Q: The target is the ribonuclease VapC from Cyanophyceae, with this sequence: MKALFDTNILVSAMIEAHPNHAISLPWIQRVRNKSISGYISTHSIAELYAVITRLPLPKPLSTQQVHDIIINNLESFHTVDLESADYLQVLKNVTHLNITGGGIYDAIIAQTAIKANVDILLTFNSKHFIRLGKHIAQLVKDPSVWKDIN

The starting minibinder has this sequence: MTKEEEAKYIKKLVKILREDAEDGATSRVIRYQIDYFGPALPFKDKKDFKKFLRKVKKELKEIVEESDGDDDDDEEMYSDVFDVLDEYINAD

The two are predicted to dock like this:
């Protein structure tokens, strides 16, 4: 099974105090033990850094510590690059759907899932992906209500 | 949660959201930061979390109004932050 991990799954898996840590951690562990093939967008690396460096953790993390946490946790993942053509396709899709503003960033994650030909897109924010079309909606799984059919 | 604990976490989230507005953070970054606070804190239910977020929004509005009053540039800078807050406050 091929799974794209949305950034909120990764944040929660990396931060022990995160309320969804217990839900997300087993999914990263399945990637590490190769039970599933894990995929991330290169865009998510930037989002991970932006989110984690500002979280009000009990012990503040330095930028180097955040870097090391991200690199160590992503070691087993396939990183999916997006090229100019992928961004132009995102632009066509959001224009067709009349999606404006920050919704384009959800479309970038969805385009990554299409490019990698994944079986599922793991996220806690299902509504933001479902509106992107039926082909994305059928990939979306929220692990808080769905664990694994296999 | 005690009043003192709540006031502490209101100030923490207000600080983060002000920095997000100043940085031009995307709605996705803002959302993931708010997601840390909701279930991680001892709120009784979603209604209690929404009350917390309304207090955060109120404090942010006061900061925006105190800086320049009705300055359109300041209100535009915070628009994504307010939109995301409203998303959580108005959720079912």
């Amino acid at each position: 099974m091929k799974a794209l991990f949305d950034t909120n799954i990764l944040v929660s898996a990396m931060i022990e105090a995160h309320p969804n840590h217990a839900i997300s951690l087993p999914w990263i562990q399945r990637v590490r033990n190769k039970s599933i093939s894990g995929y991330i967008s290169t865009h998510s690396i930037a989002e991970l850094y932006a989110v984690i460096t500002r979280l009000p953790l009990p012990k503040p993390l330095s930028t180097q510590q955040v870097h090391d946490i991200i690199i160590n946790n992503l070691e087993s993942f396939h990183t999916v690059d997006l090229e100019s053509a992928d961004y132009l396709q995102v632009l066509k899709n959001v224009t067709h759907l009349n999606i404006t503003g920050g919704g384009i960033y959800d479309a970038i994650i969805a385009q990554t899932a299409i490019k990698a030909n994944v079986d599922i897109l793991l996220t806690f924010n299902s509504k933001h992906f479902i509106r992107l079309g039926k082909h994305i909606a059928q990939l979306v799984k929220d692990p808080s209500v769905w664990k694994d059919i296999n | 949660m005690t009043k003192e604990e709540e006031a502490k976490y209101i100030k923490k989230l207000v600080k983060i959201l002000r920095e997000d507005a100043e940085d031009g953070a995307t709605s996705r970054v803002i959302r993931y930061q708010i997601d840390y606070f909701g279930p991680a804190l001892p709120f009784k239910d979603k209604k209690d979390f929404k009350k917390f977020l309304r207090k955060v929004k109120k404090e942010l509005k006061e900061i925006v109004e105190e800086s320049d009053g009705d300055d359109d540039d300041d209100e535009e800078m915070y628009s994504d932050v307010f939109d995301v807050l409203d998303e959580y406050i108005n959720a079912d």

A: All structures and effects on binding here are a model's predictions, presumably reasonable but not measured.

Q: The first round puts aspartate in place of the binder's Gln33, which rests against the target's Val51 from helix 2. What happens?

A: Predicted affinity is lower. Asp33 finds no stable contact, and the binder also loses contacts with the target's Ala50, Leu57 and Lys127. A short, charged side chain probably suits this nonpolar spot poorly.

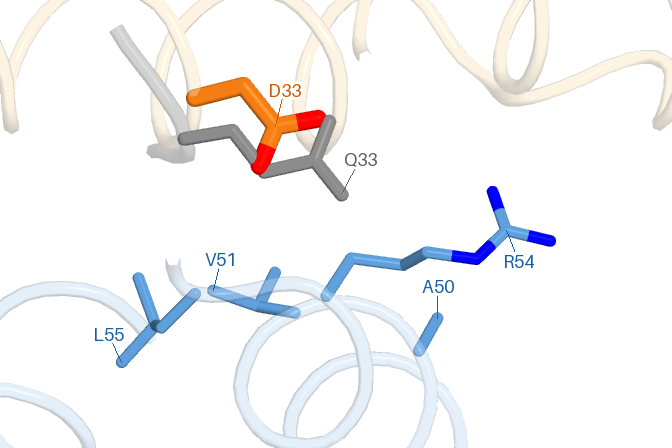
Aspartate (orange) in place of Gln33 (gray), with the target's Ala50, Val51, Arg54 and Leu55 in blue. Here and below, any dashes link polar atoms that lie close in one sampled model; the description keeps to bonds found in a majority of the models.

Q: What about asparagine in place of Arg31, which lies against the target's His128 and hydrogen-bonds to it?

A: The calculation sees little difference, so the starting design remains the incumbent. Asn31 only grazes the target's Asn125 and His128, suggesting that arginine's contacts there are dispensable.

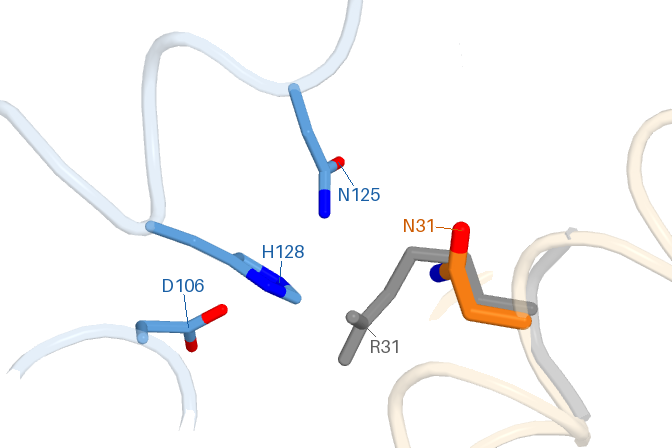
Asparagine in place of Arg31, with the target's Asp106, Asn125 and His128.

Q: And leucine in place of the binder's Pro39, which sits in helix 2 against the target's Pro19?

A: The calculation favors it, and this design becomes the incumbent. Leu39 has the same partner. It may cover the proline ring better, or steady the helix by restoring a backbone hydrogen-bond donor.

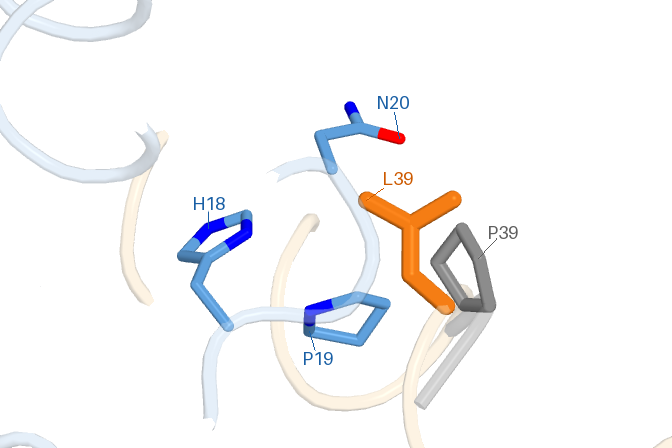
Leucine in place of Pro39, with the target's His18, Pro19 and Asn20.

Q: Next door, Ala40 just brushes the target's Pro19. How does proline fare in its place?

A: Predicted affinity is about level, and Ala40 stays. Pro40 settles against Pro19, while the binder's Tyr36 and Leu39 leave it. The binder gains packing on the target's Val51, Leu55 and Pro56 but loses a salt bridge to its Arg54, so gains and losses may cancel.

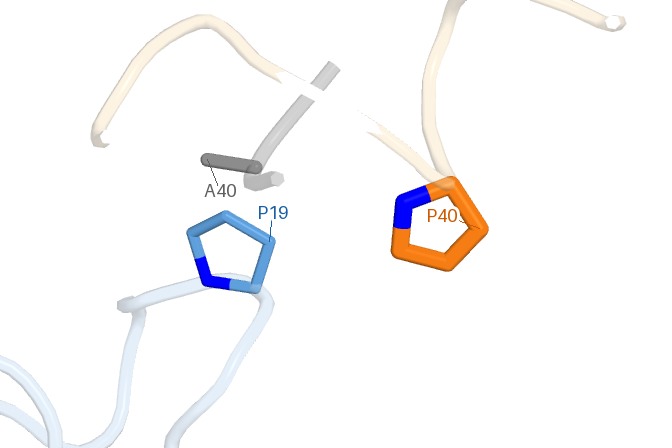
Proline in place of Ala40 beside the target's Pro19, with the old binder laid onto the new pose.

Q: The binder's Thr26, in a loop, leans on the target's Tyr105. What does tyrosine do in its place?

A: It is disfavored by the calculation. Tyr26 keeps that contact, packs against the target's Glu47, and hydrogen-bonds to both Glu47 and His43. The added contacts do not explain the decline.

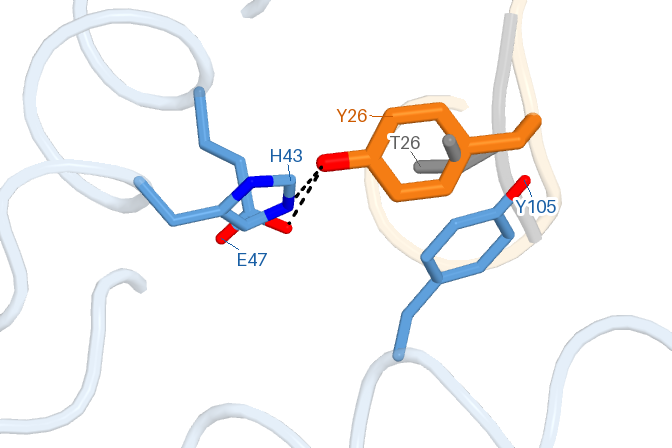
Tyrosine in place of Thr26, with the target's His43, Glu47 and Tyr105.

Q: In helix 1, Asp23 forms a salt bridge with the target's Arg54. Suppose alanine takes its place?

A: Predicted affinity falls. Ala23 hardly reaches Arg54, and the binder's Glu19 stops packing against that arginine. The lost charge pair is the likely cause.

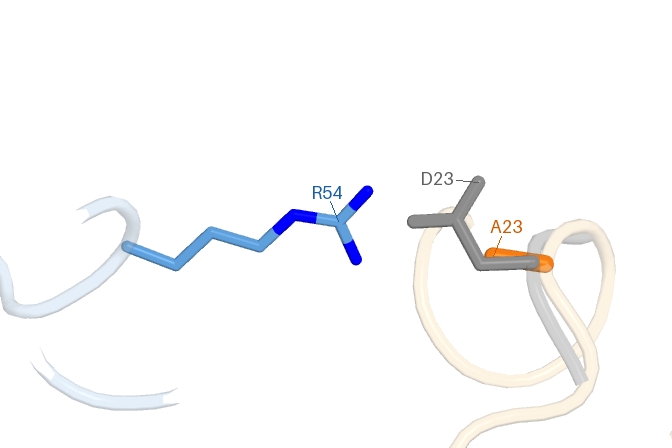
Alanine in place of Asp23, with the target's Arg54.

Q: In helix 4, Glu87 has a salt bridge to the target's Lys127 and a hydrogen bond to its His128. What about aspartate in its place?

A: The calculation is indifferent, and the incumbent stands. The shorter Asp87 holds no lasting contact, so those links seem to contribute little.

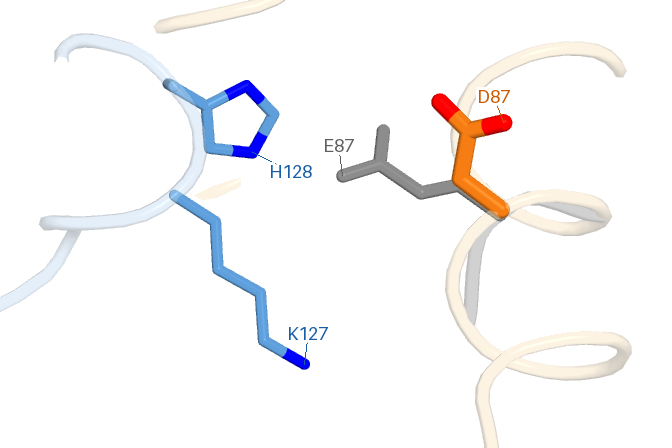
Aspartate in place of Glu87, with the target's Lys127 and His128.

Q: This round pairs leucine in place of Thr26 with arginine in place of Tyr36. The threonine touches the target's Tyr105, and the tyrosine spans its His18, Pro19, Leu55, Pro56 and Leu57. The result?

A: The pair is strongly disfavored, and the model cannot place the binder with confidence, so no new contacts can be read. Putting a charge on that largely nonpolar patch is a plausible cause, but the changes are not separated, and position 26 has already proved sensitive.

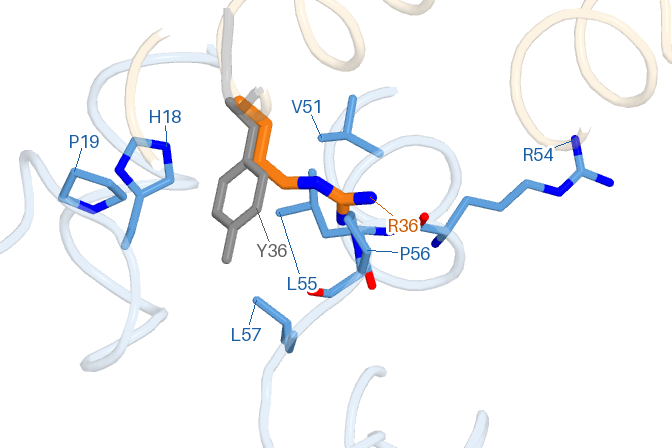
Arginine in place of Tyr36, with the variant laid onto the earlier design's pose and the target's His18, Pro19, Leu55, Pro56 and Leu57.

Q: What about lysine in place of the binder's Phe37, which packs against the target's Pro56?

A: Predicted affinity is far lower. Lys37 still lies against Pro56, so the contacts alone do not account for it. An aromatic ring may fit the proline better, and it may also support the binder's own fold.

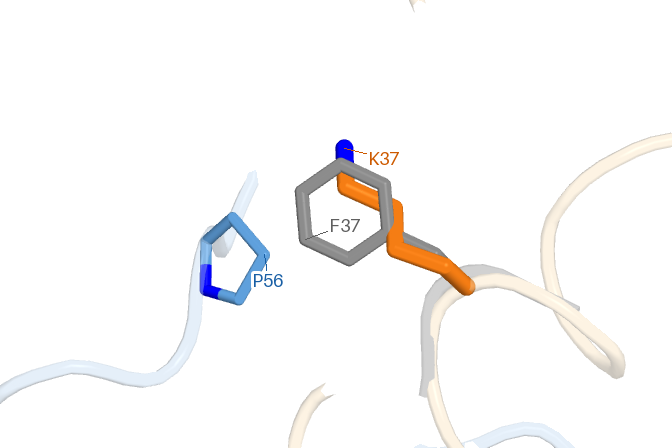
Lysine in place of Phe37, with the target's Pro56.

Q: Now take asparagine in place of Asp20 and lysine in place of Arg28. Asp20 pairs with the target's Arg54. Arg28, in helix 2, forms salt bridges with the target's Asp6, Glu47 and Asp106 and packs among Glu47, Tyr105, Asp106 and Ile109. How do they fare?

A: The calculation disfavors them heavily. Asn20 keeps only a hydrogen bond to Arg54. Lys28 still pairs with Asp6 and Asp106, but loses the Glu47 salt bridge and the Ile109 contact. New hydrogen bonds elsewhere, to the target's Ala50, Val51 and Arg54, do not compensate. Lysine probably cannot span the acidic cluster as arginine's broad tip does, though either change could be responsible.

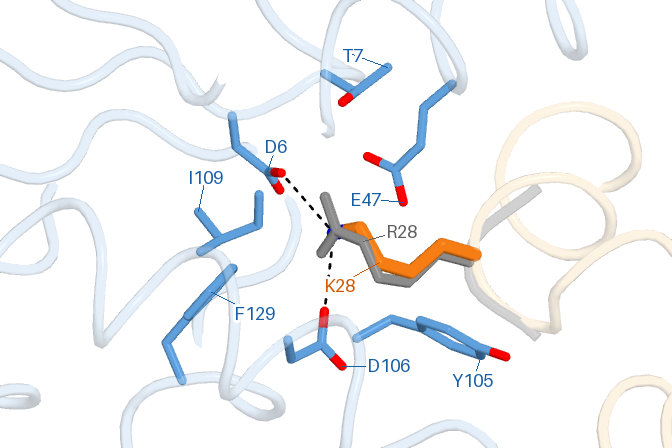
Lysine in place of Arg28, with the target's Asp6, Glu47, Tyr105, Asp106 and Ile109.

Q: And asparagine alone in place of Arg28, at that same acidic cluster?

A: Predicted affinity drops steeply. Asn28 manages only a hydrogen bond to the target's Asp106, and the binder's Arg31 loses a salt bridge to that aspartate. This isolates position 28, which appears to need both reach and positive charge.

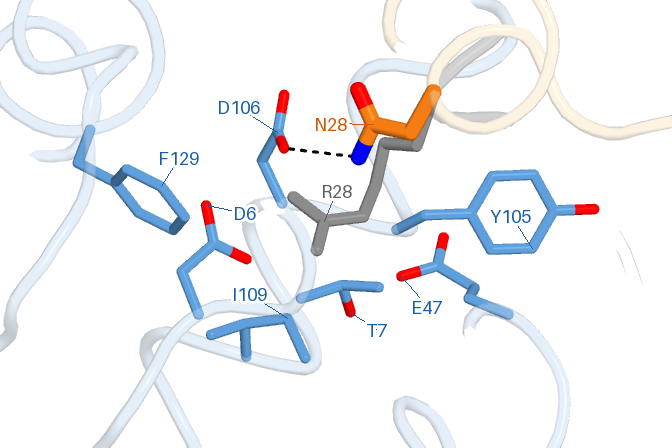
Asparagine in place of Arg28, with the target's Asp6, Glu47, Tyr105, Asp106 and Ile109.

Q: What of valine in place of Asp23, the salt-bridge partner of the target's Arg54?

A: The calculation disfavors it. Like alanine, Val23 makes only glancing contact with Arg54. Extra nonpolar bulk apparently cannot stand in for the negative charge.

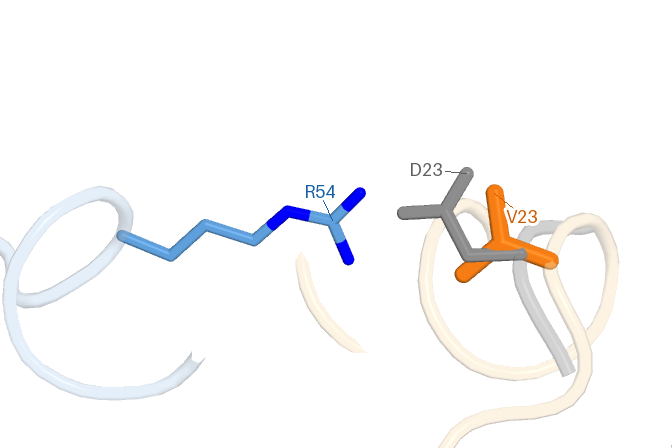
Valine in place of Asp23, with the target's Arg54.

Q: Consider histidine in place of Gln33, together with glutamate in place of Ala91. In the incumbent, Gln33 only skims the target's Ala50, Arg54 and Leu55, while Ala91, near the binder's C-terminus, has no regular partner.

A: Predicted affinity is higher, and both changes enter the incumbent. His33 hydrogen-bonds to the backbone of the target's Val51 and packs against Val51 and Arg54. Glu91 forms a salt bridge with the target's Lys127. The ring may fill space that aspartate could not, and the new charge pair may help, but neither can be credited alone.

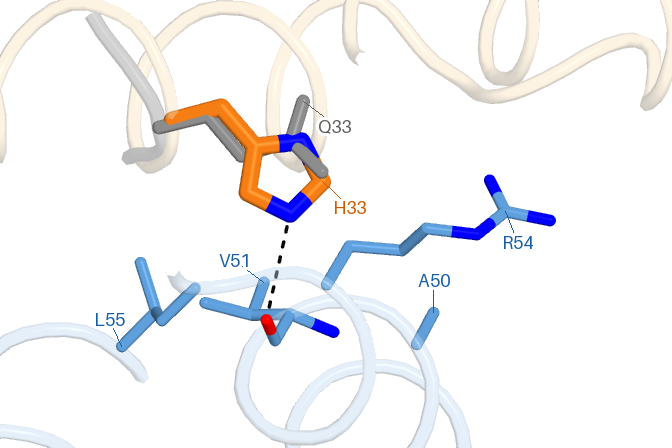
Histidine in place of Gln33, with the target's Ala50, Val51, Arg54 and Leu55.

Q: The binder's Tyr32 hydrogen-bonds to the target's Asp6 and packs against its Thr7, Asn8 and Val51. What happens with methionine in its place?

A: The change is favored by the calculation and carried forward. Met32 keeps the packing without the hydrogen bond. A flexible side chain may fit this site more easily, and Asp6 still has the binder's Arg28 as a partner.

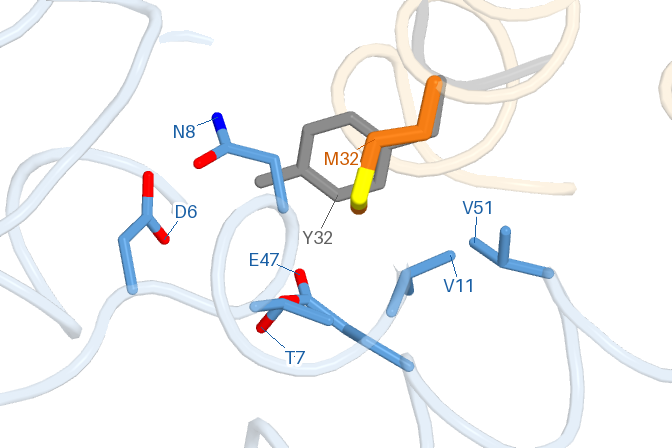
Methionine in place of Tyr32, with the target's Asp6, Thr7, Asn8 and Val51.

Q: How about glycine in place of Glu19 and proline in place of Asp71? Glu19 lies along the target's Arg54 and forms a salt bridge with it, while Asp71, in helix 4, has no consistent target contact.

A: Predicted affinity scarcely moves, and neither is kept. Gly19 hydrogen-bonds to Arg54 through its backbone, perhaps offsetting the lost salt bridge. Pro71 likewise finds no steady partner.

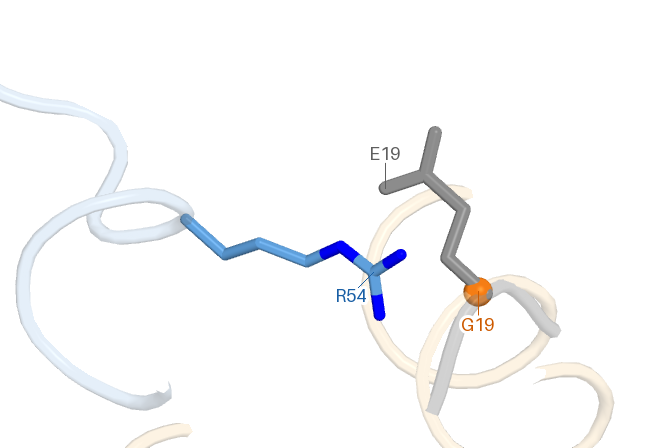
Glycine in place of Glu19, with the target's Arg54.

Q: Another round puts asparagine in place of Val29 and lysine in place of Arg31. The valine sits on the target's Ala50 and Val51, and the arginine engages its His128. What follows?

A: The pair is disfavored by the calculation. Asn29 retains only Val51, Lys31 shifts to the target's Asn125, and the binder's Asp20 loses its salt bridge to Arg54. Since position 31 tolerates asparagine, a polar group at nonpolar position 29 is the likelier cause, though it is not tested alone.

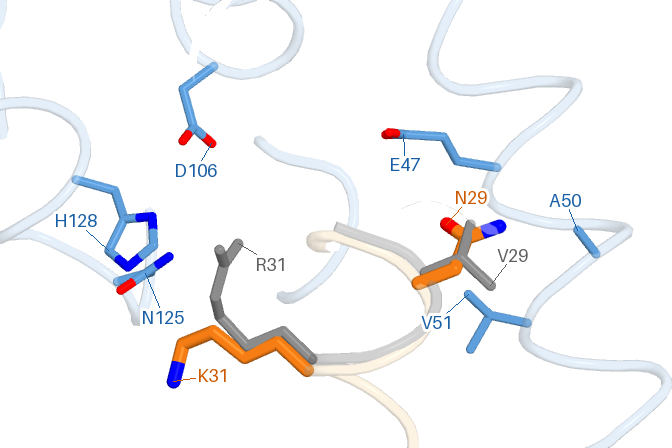
Asparagine in place of Val29 and lysine in place of Arg31, with the target's Ala50, Val51, Asn125 and His128.

Q: And glycine in place of Glu19, which pairs with the target's Arg54, along with serine in place of Ala40, at the fringe of the target's Pro19?

A: The calculation has no real preference, so the incumbent holds. Gly19 again bonds to Arg54 through its backbone, and Ser40 touches Pro19 only lightly. The glutamate side chain looks optional.

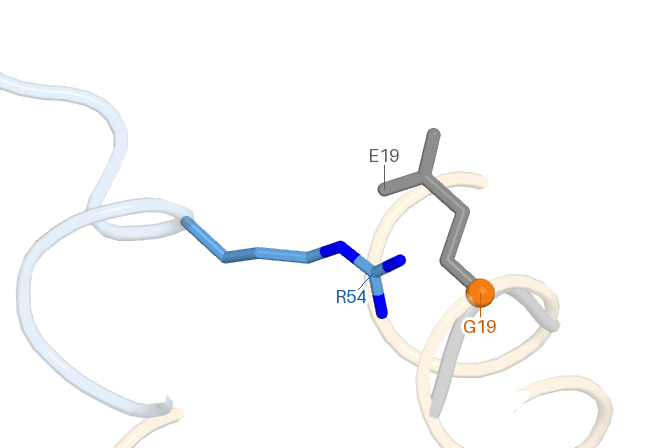
Glycine in place of Glu19, with the target's Arg54.

Q: Which design comes out best overall?

A: The one with methionine in place of Tyr32, histidine in place of Gln33, leucine in place of Pro39 and glutamate in place of Ala91. Its predicted affinity is far higher than the starting design's, and its interface is modelled with confidence.

Its sequence is: MTKEEEAKYIKKLVKILREDAEDGATSRVIRMHIDYFGLALPFKDKKDFKKFLRKVKKELKEIVEESDGDDDDDEEMYSDVFDVLDEYINED

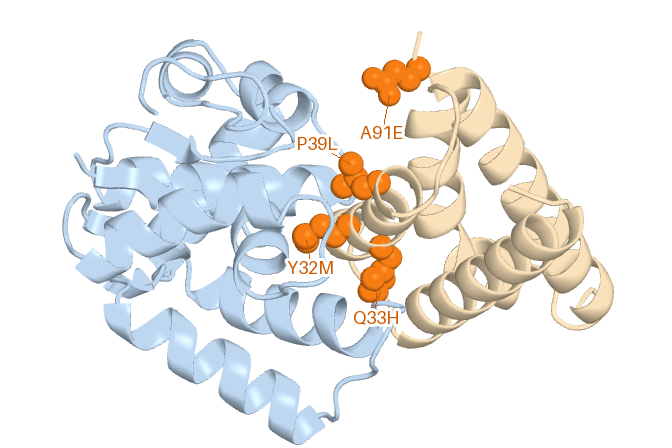
The whole final complex, with the target pale blue, the binder pale orange and the side chains that differ from the start as orange spheres.

Q: What does this target want from a binder?

A: The predictions favor an interface carried by helix 2, with Arg28 reaching into the target's acidic Asp6, Glu47 and Asp106. Around it they favor nonpolar packing: Met32 and probably Val29 on the target's Val51, Phe37 and probably Tyr36 on its Pro56 loop, and Leu39 on its Pro19. They also favor an acid at binder position 23 facing the target's Arg54, possibly supported by Asp20, and His33 and Glu91 as a pair. Binder positions 19, 31, 40 and 87 look more forgiving.

The predictions argue against shortening Arg28, neutralizing Asp23, putting bulk at position 26, or placing aspartate at 33 or lysine at 37. Extra hydrogen bonds do not by themselves raise predicted affinity.